Student: The starting design is a 67-residue minibinder against the endoribonuclease YbeY from Kordiimonadales.

Target sequence: MSEAASLHPSKFSLISVPDALDLEIEFSGPEGVGCLQATQQEIIEASVVSALGAGISGPLPPAEIFVQLVDDDKSHGLNQEYRGKEKPTNVLSFPGVEPDDLPDMLKQAAQGGPPVLLGDLVIASSVVAAEAEEQNKSFGDHLAHLTVHGVLHLLGYDHMEEDAANEMEELERSILSTLGISDPYEAES

Starting binder: NIYELIASLNYISAEMYKLFSILFAIHRELRRMRKYGDYDEELFRELEELFDEYMEEAKELYEKERQ

In silico complex, binder last:
Amino acid sequence: MSEAASLHPSKFSLISVPDALDLEIEFSGPEGVGCLQATQQEIIEASVVSALGAGISGPLPPAEIFVQLVDDDKSHGLNQEYRGKEKPTNVLSFPGVEPDDLPDMLKQAAQGGPPVLLGDLVIASSVVAAEAEEQNKSFGDHLAHLTVHGVLHLLGYDHMEEDAANEMEELERSILSTLGISDPYEAES
Amino acid sequence: NIYELIASLNYISAEMYKLFSILFAIHRELRRMRKYGDYDEELFRELEELFDEYMEEAKELYEKERQ
């Protein structure tokens, strides 16, 4: 903690991970597992905690989530040439519990059952950096947005009717506002 | 490894997503077994072999979809 004490506190450092949440965050570089930067860890922690707080009613029961930040710096330029039809992959969610089962699993965990395995997020840091630069956003704000987006997917938010997508965007805006981040869905003209 | 493969994708088909869902489910179990140390070594190796089999299937699908 001594190295972190010499830095100016970020808006993300105001949010702590509750004891009930087992949040593991790893960084994978081109040569394997690397070290996560302290600021990246703070951003992901704050984003996950805020999204869970908004997406789950009541106190969070024992739960586990894994976040992998992947550095794929070589694919950013190459992917743009091959992908005239599609956007690069920036965040993927792999739920550990089917959305319909999640309420029962949360209830069981709250009553002394095993922790809920919420699932895995995979975030491509090179894509986050490129998108943040393109949109004149800080890396941290964009990383927070994509992390919130991914957590809401783990909770089942982006799979229902067309109204569900609008509801998800409104929730994302609300969560990001609590993190001090302006509306990511405002139109640019 | 699985993270290198997923980082190489510019599109995830429904079939590929199902394979990754299986891979991440096995990977989560392996992580939990290592973290808590309460595991059968033979079962752990069997899960590693299963992971490798699905990983090979995902690589094959990746190459097929690039065609």

How does it sit on the target?

Tutor: The structures and binding effects we discuss are all computed, not measured. In the binder's first helix, Y3, I6 and A7 cover target Q68, V70, F94 and V122. In the following loop, Y11 meets target E86 and I12 meets target L92. The second helix gathers Y17, F20 and F24 around target F94, then turns to charge: R28 and R31 form salt bridges with target D120, and K35 with target D22.

Student: Does predicted binding rise after R31Y?

Tutor: No, it falls. Tyrosine still rests against target F66 and adds a hydrogen bond to target E24, but gives up the salt bridge to D120. The binder shifts, and its R28 trades a hydrogen bond to the target F94 backbone for contact with L117. A positive charge probably suits this acidic patch better.

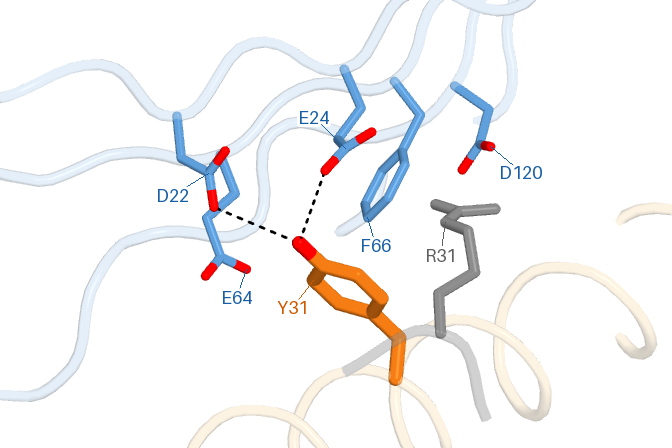
R31Y near target E24, F66 and D120, with the old side chain gray, the new one orange and target residues blue. These views use one predicted model apiece and draw its polar contacts as dashes; a bond that most other predictions lack is treated as absent in the text.

Student: Is modelled binding worse or better with N10Y/I12F/Y17L?

Tutor: Worse. In the binder's loop, Y10 finds target N79, and F12 covers target T89 as well as L92. But L17 loses the tyrosine's hydrogen bond to the target S93 backbone and only grazes F94. That loss may outweigh the gains, though the three changes cannot be separated.

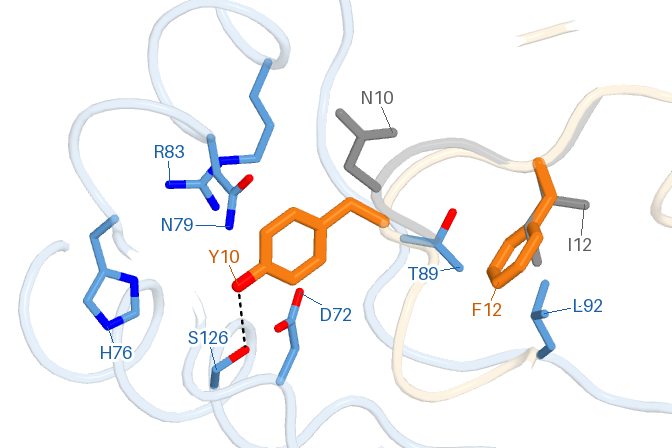
N10Y and I12F near target N79, T89 and L92, with the old binder laid onto the new pose.

Student: How's predicted binding affected by L9K?

Tutor: Negatively. This loop leucine only brushes target T89, and the lysine only brushes target L78 as the binder moves. Such faint contacts don't explain the decline.

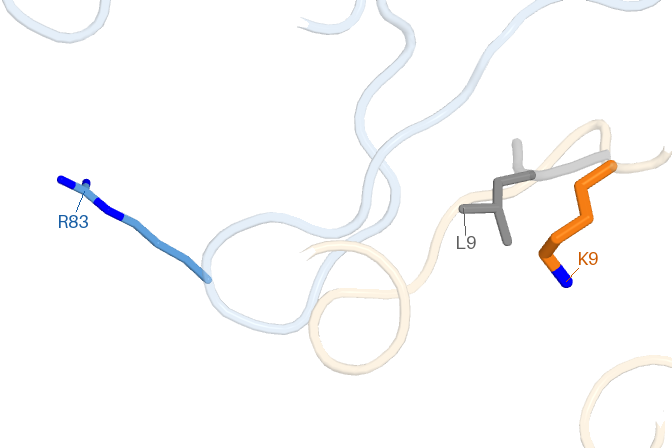
L9K shown with target R83.

Student: Is the Y17R mutant predicted to bind more strongly?

Tutor: No, it appears to bind more weakly. Like tyrosine, arginine bonds to the target S93 backbone and lies against F94, but the binder settles differently. A flexible, charged chain may fit here less well than an aromatic ring, even with the same partners.

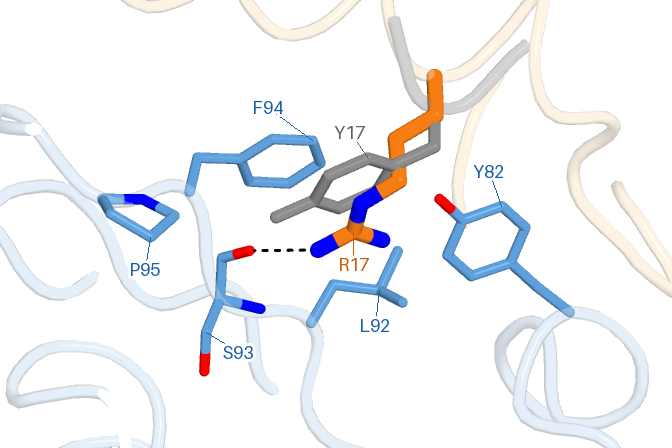
Y17R beside target S93, F94 and P95.

Student: Is F20Y expected to be a poorer binder than the current lead, still the starting design?

Tutor: Yes, a poorer one. Either ring contacts target F94, but the pose changes and binder Y3 moves from target Q68 to target S28. The added hydroxyl may be unwelcome at this nonpolar contact.

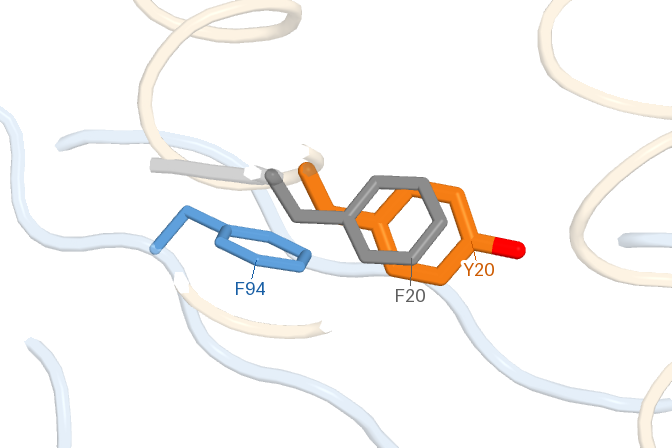
F20Y beside target F94.

Student: Does computed binding rise after N10G?

Tutor: No, it falls. Asparagine skims target Y82, K87 and T89, whereas glycine hydrogen-bonds through its backbone to target N79. That gain doesn't explain the result; perhaps glycine makes the loop too flexible.

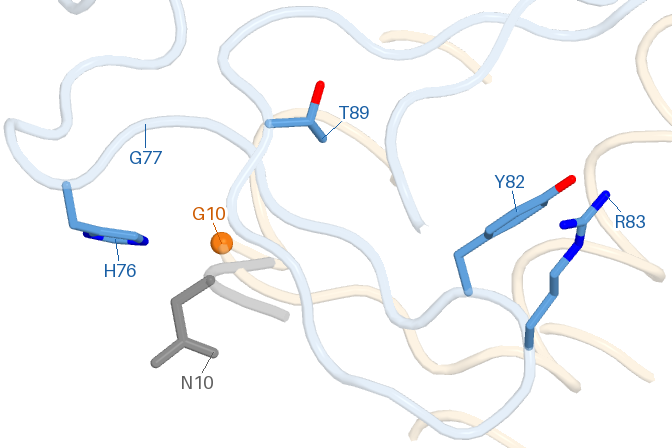
N10G near target Y82, R83 and T89.

Student: Is predicted binding worse or better with I6K?

Tutor: Far worse. Isoleucine in the first helix sits against target F94 and V122, and with lysine the binder cannot be placed reliably. The likely cause is the cost of pushing a charge into a hydrophobic patch.

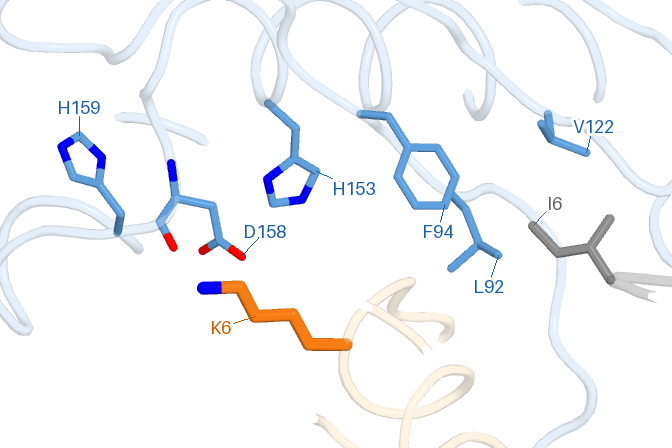
I6K near target L92, F94 and V122, with the mutant laid onto the earlier design's pose.

Student: How's modelled binding affected by A7I/Y17F/R31K?

Tutor: Negatively. The original residues touch target V70, S93, F94, F66 and D120, but the mutant's position is too uncertain to assign new contacts. Isoleucine adds bulk, phenylalanine lacks the hydroxyl, and lysine has fewer hydrogen-bonding options than arginine. Any of these could contribute.

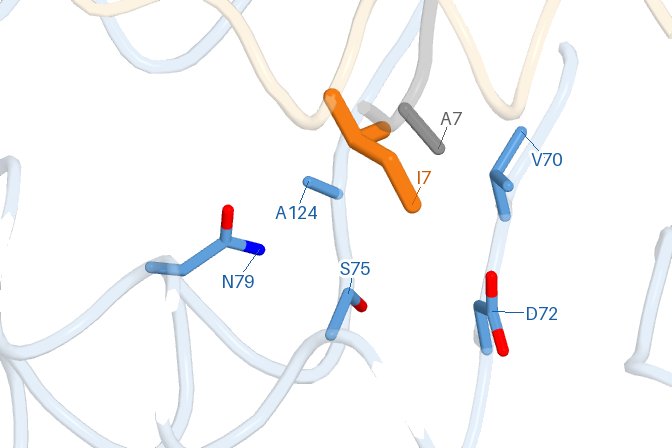
A7I near target V70, D72 and S75.

Student: Is K35Y predicted to bind more strongly?

Tutor: No, it appears weaker. The salt bridge to target D22 disappears, and tyrosine finds no lasting partner. The binder shifts, bringing its Y11 to target E81 and its I12 backbone to target N79, but those gains apparently don't repay the lost charge pair.

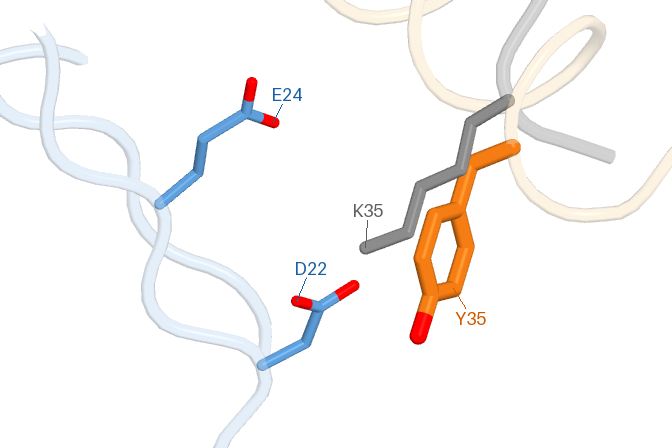
K35Y near target D22 and E24.

Student: Is N10R expected to bind more poorly than the current lead?

Tutor: No, it is predicted to bind better, and becomes the current lead. Asparagine made only glancing contacts, and arginine holds no consistent partner in this model. Elsewhere, binder R28 gains contact with target G119. The contacts leave the improvement largely unexplained.

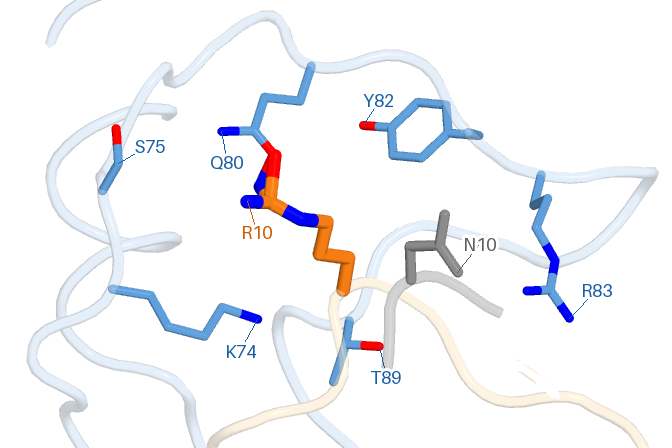
N10R near target Q80, Y82 and R83.

Student: With N10R carried forward, does predicted binding rise after R32Y?

Tutor: No, it stays about flat, so binder R32 is kept. Both side chains lean on target L117, suggesting that an aromatic ring and arginine's hydrocarbon stretch serve similarly there.

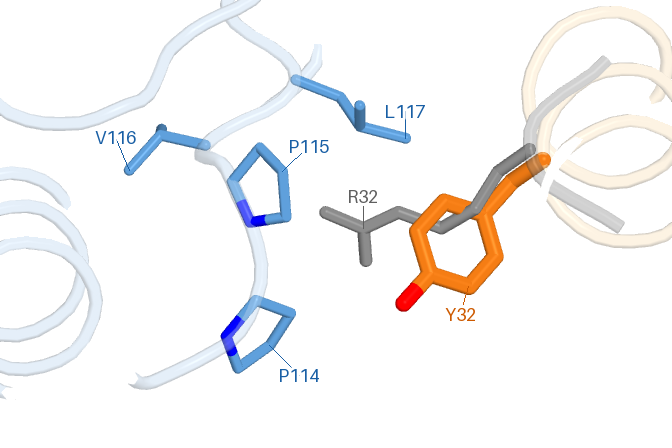
R32Y beside target V116 and L117.

Student: Is computed binding worse or better with N1S/F20L/F24M?

Tutor: Better, and all three join the current lead. Binder position 1 has no regular partner before or after. L20 and M24 keep the second helix against target F94, and M24 retains target D120 while releasing V122. Binder Y3 now reaches V122, and R32 gains a salt bridge to target E64, although R28 loses packing against target G119 and D120. Slimmer hydrophobic side chains may seat the helix better, but no single change can take the credit.

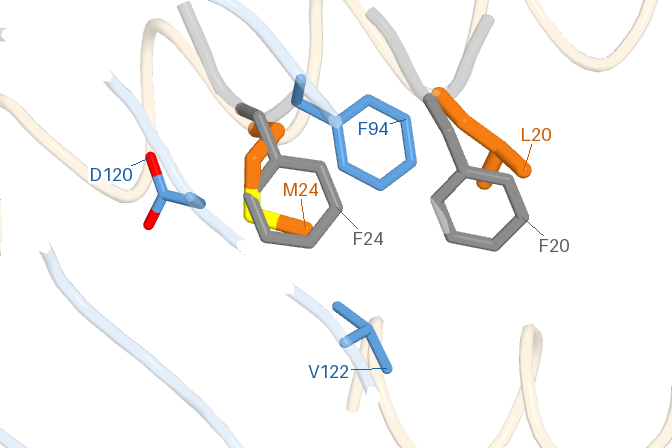
F20L and F24M near target F94, D120 and V122.

Student: How's predicted binding affected by Y36I?

Tutor: Very negatively. In the current lead, this second-helix tyrosine hydrogen-bonds to target E64. Isoleucine makes no lasting contact, and binder R10 loses a contact it has in the lead with target H76. A short, nonpolar side chain presumably cannot replace tyrosine's reach and hydroxyl.

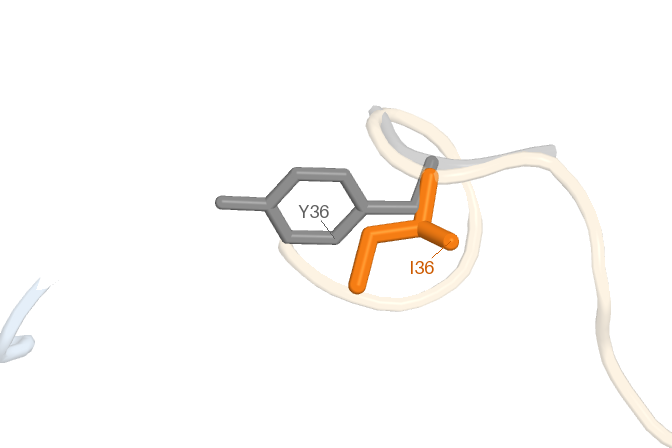
Y36I, with the old binder laid onto the new pose and no target residue near enough to draw.

Student: Is the Y17H mutant predicted to bind more strongly?

Tutor: No, it appears to bind far more weakly. Histidine keeps neither the hydrogen bond to the target S93 backbone nor the contact with F94. Although aromatic and polar, it is probably too short to do tyrosine's two jobs.

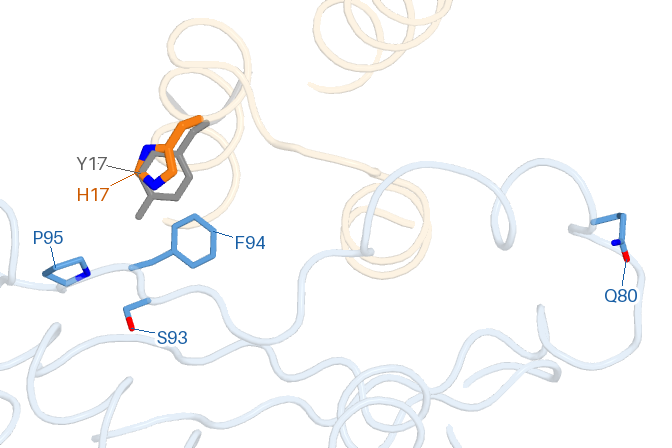
Y17H near target S93, F94 and P95.

Student: Is L9F/Y11Q/I12H modelled as a poorer binder than the current lead?

Tutor: Yes, a much poorer one. In the lead, binder Y11 bonds to target E81 and touches E86, while I12 lies against target Q80 and L92 and makes backbone bonds to N79 and E81. Afterward, Q11 and H12 merely graze the target, and F9 loses leucine's faint touch on target L78. Binder R10 and Y36 also let go of target H76 and E64. The loop seems to lose its hold, though no one change can be blamed.

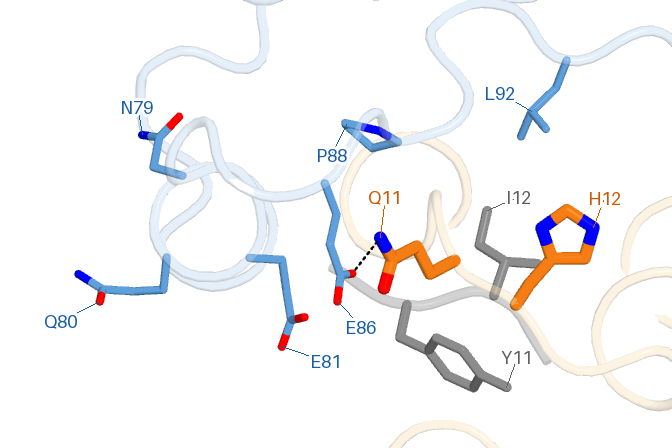
Y11Q and I12H near target N79, E81, E86 and L92.

Student: Does predicted binding rise after R28L?

Tutor: No, it falls sharply. Leucine preserves contact with target L117 but loses the salt bridge to D120 and the hydrogen bond to the F94 backbone. Binder R32 also parts from target E64. Nonpolar contact alone appears insufficient beside this aspartate.

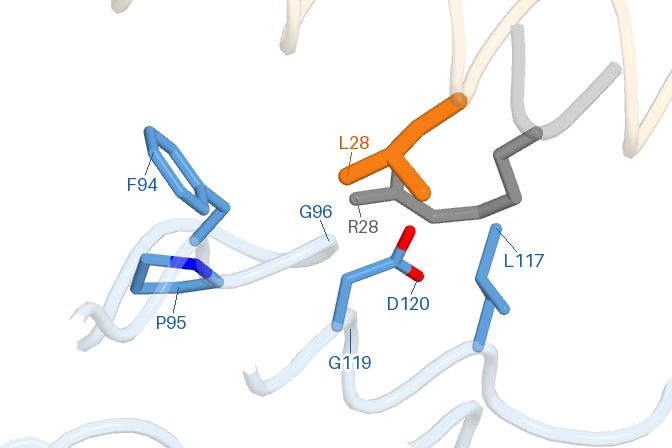
R28L near target F94, L117 and D120.

Student: Is modelled binding worse or better with Y3F?

Tutor: Better, making this the current lead. Both rings cover target Q68, V70 and V122, so the hydroxyl seems dispensable on this largely nonpolar patch. Binder H27 gains contact with target F66, and R31 pairs with target E24. These gains may offset binder R10 leaving target H76 and R28 losing its bond to the target F94 backbone.

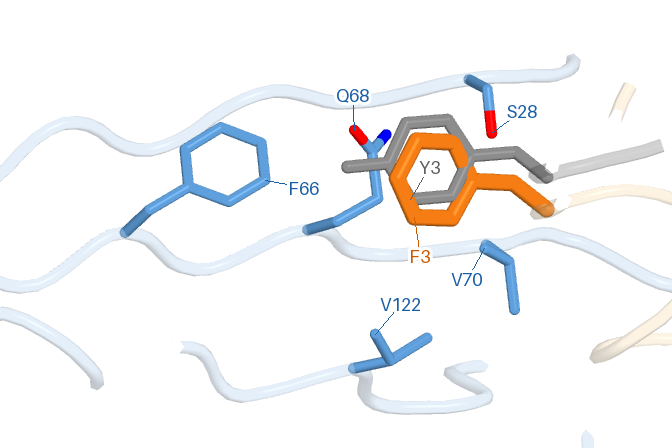
Y3F near target Q68, V70 and V122.

Student: How's predicted binding affected by I12V/H27N/R32Q?

Tutor: It isn't, really, so the current lead stays. Valine touches target T89 and L92 as isoleucine does. N27 loses target F66, and Q32 keeps target L117 but not the salt bridge to E64, which binder Y36 also releases. In return, binder K35 pairs with target E64, and R10 and R28 bond to the target backbone at T89 and F94 respectively. Gains and losses plausibly cancel.

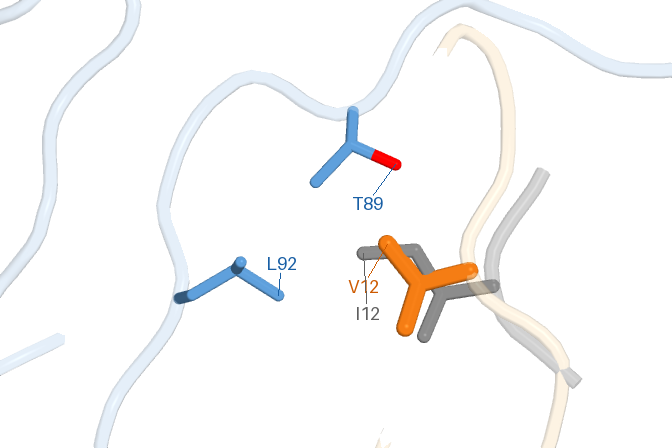
I12V beside target T89 and L92.

Student: Which design comes out best overall?

Tutor: The one carrying N1S/Y3F/N10R/F20L/F24M. It is predicted to bind far better than the start, with a confidently modelled interface.

Final binder: SIFELIASLRYISAEMYKLLSILMAIHRELRRMRKYGDYDEELFRELEELFDEYMEEAKELYEKERQ

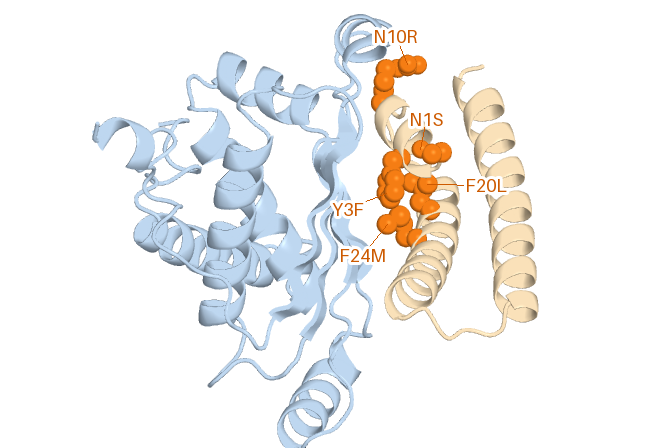
The whole final complex, with the target pale blue, the binder pale orange and side chains that differ from the start as orange spheres.

Student: What does this target want from a binder?

Tutor: The predictions favor hydrophobic cover over target V70, L92, F94 and V122. On the binder, that means phenylalanine at 3, isoleucine at 6, a branched nonpolar residue at 12, and leucine and methionine at 20 and 24, a pair supported only as part of a combined change. Position 17 does best with tyrosine, which both lies against target F94 and bonds to the S93 backbone.

Beside that patch, they favor positive charges facing the target's acids: binder R28 with target D120, R31 with target E24, R32 with target E64, and K35 with target D22. Of these, R32 looks the most replaceable. Binder Y36 adds a hydrogen bond to E64, and arginine is preferred at loop position 10, where it finally rests against target Y82, though its partners vary.

The predictions argue most strongly against a lysine at binder position 6, histidine at 17, aliphatic replacements for R28 or Y36, and changing loop positions 9, 11 and 12 together as in L9F/Y11Q/I12H. They also disfavor tyrosine at 20, 31 or 35, lysine at 9 and glycine at 10, even where new hydrogen bonds appear.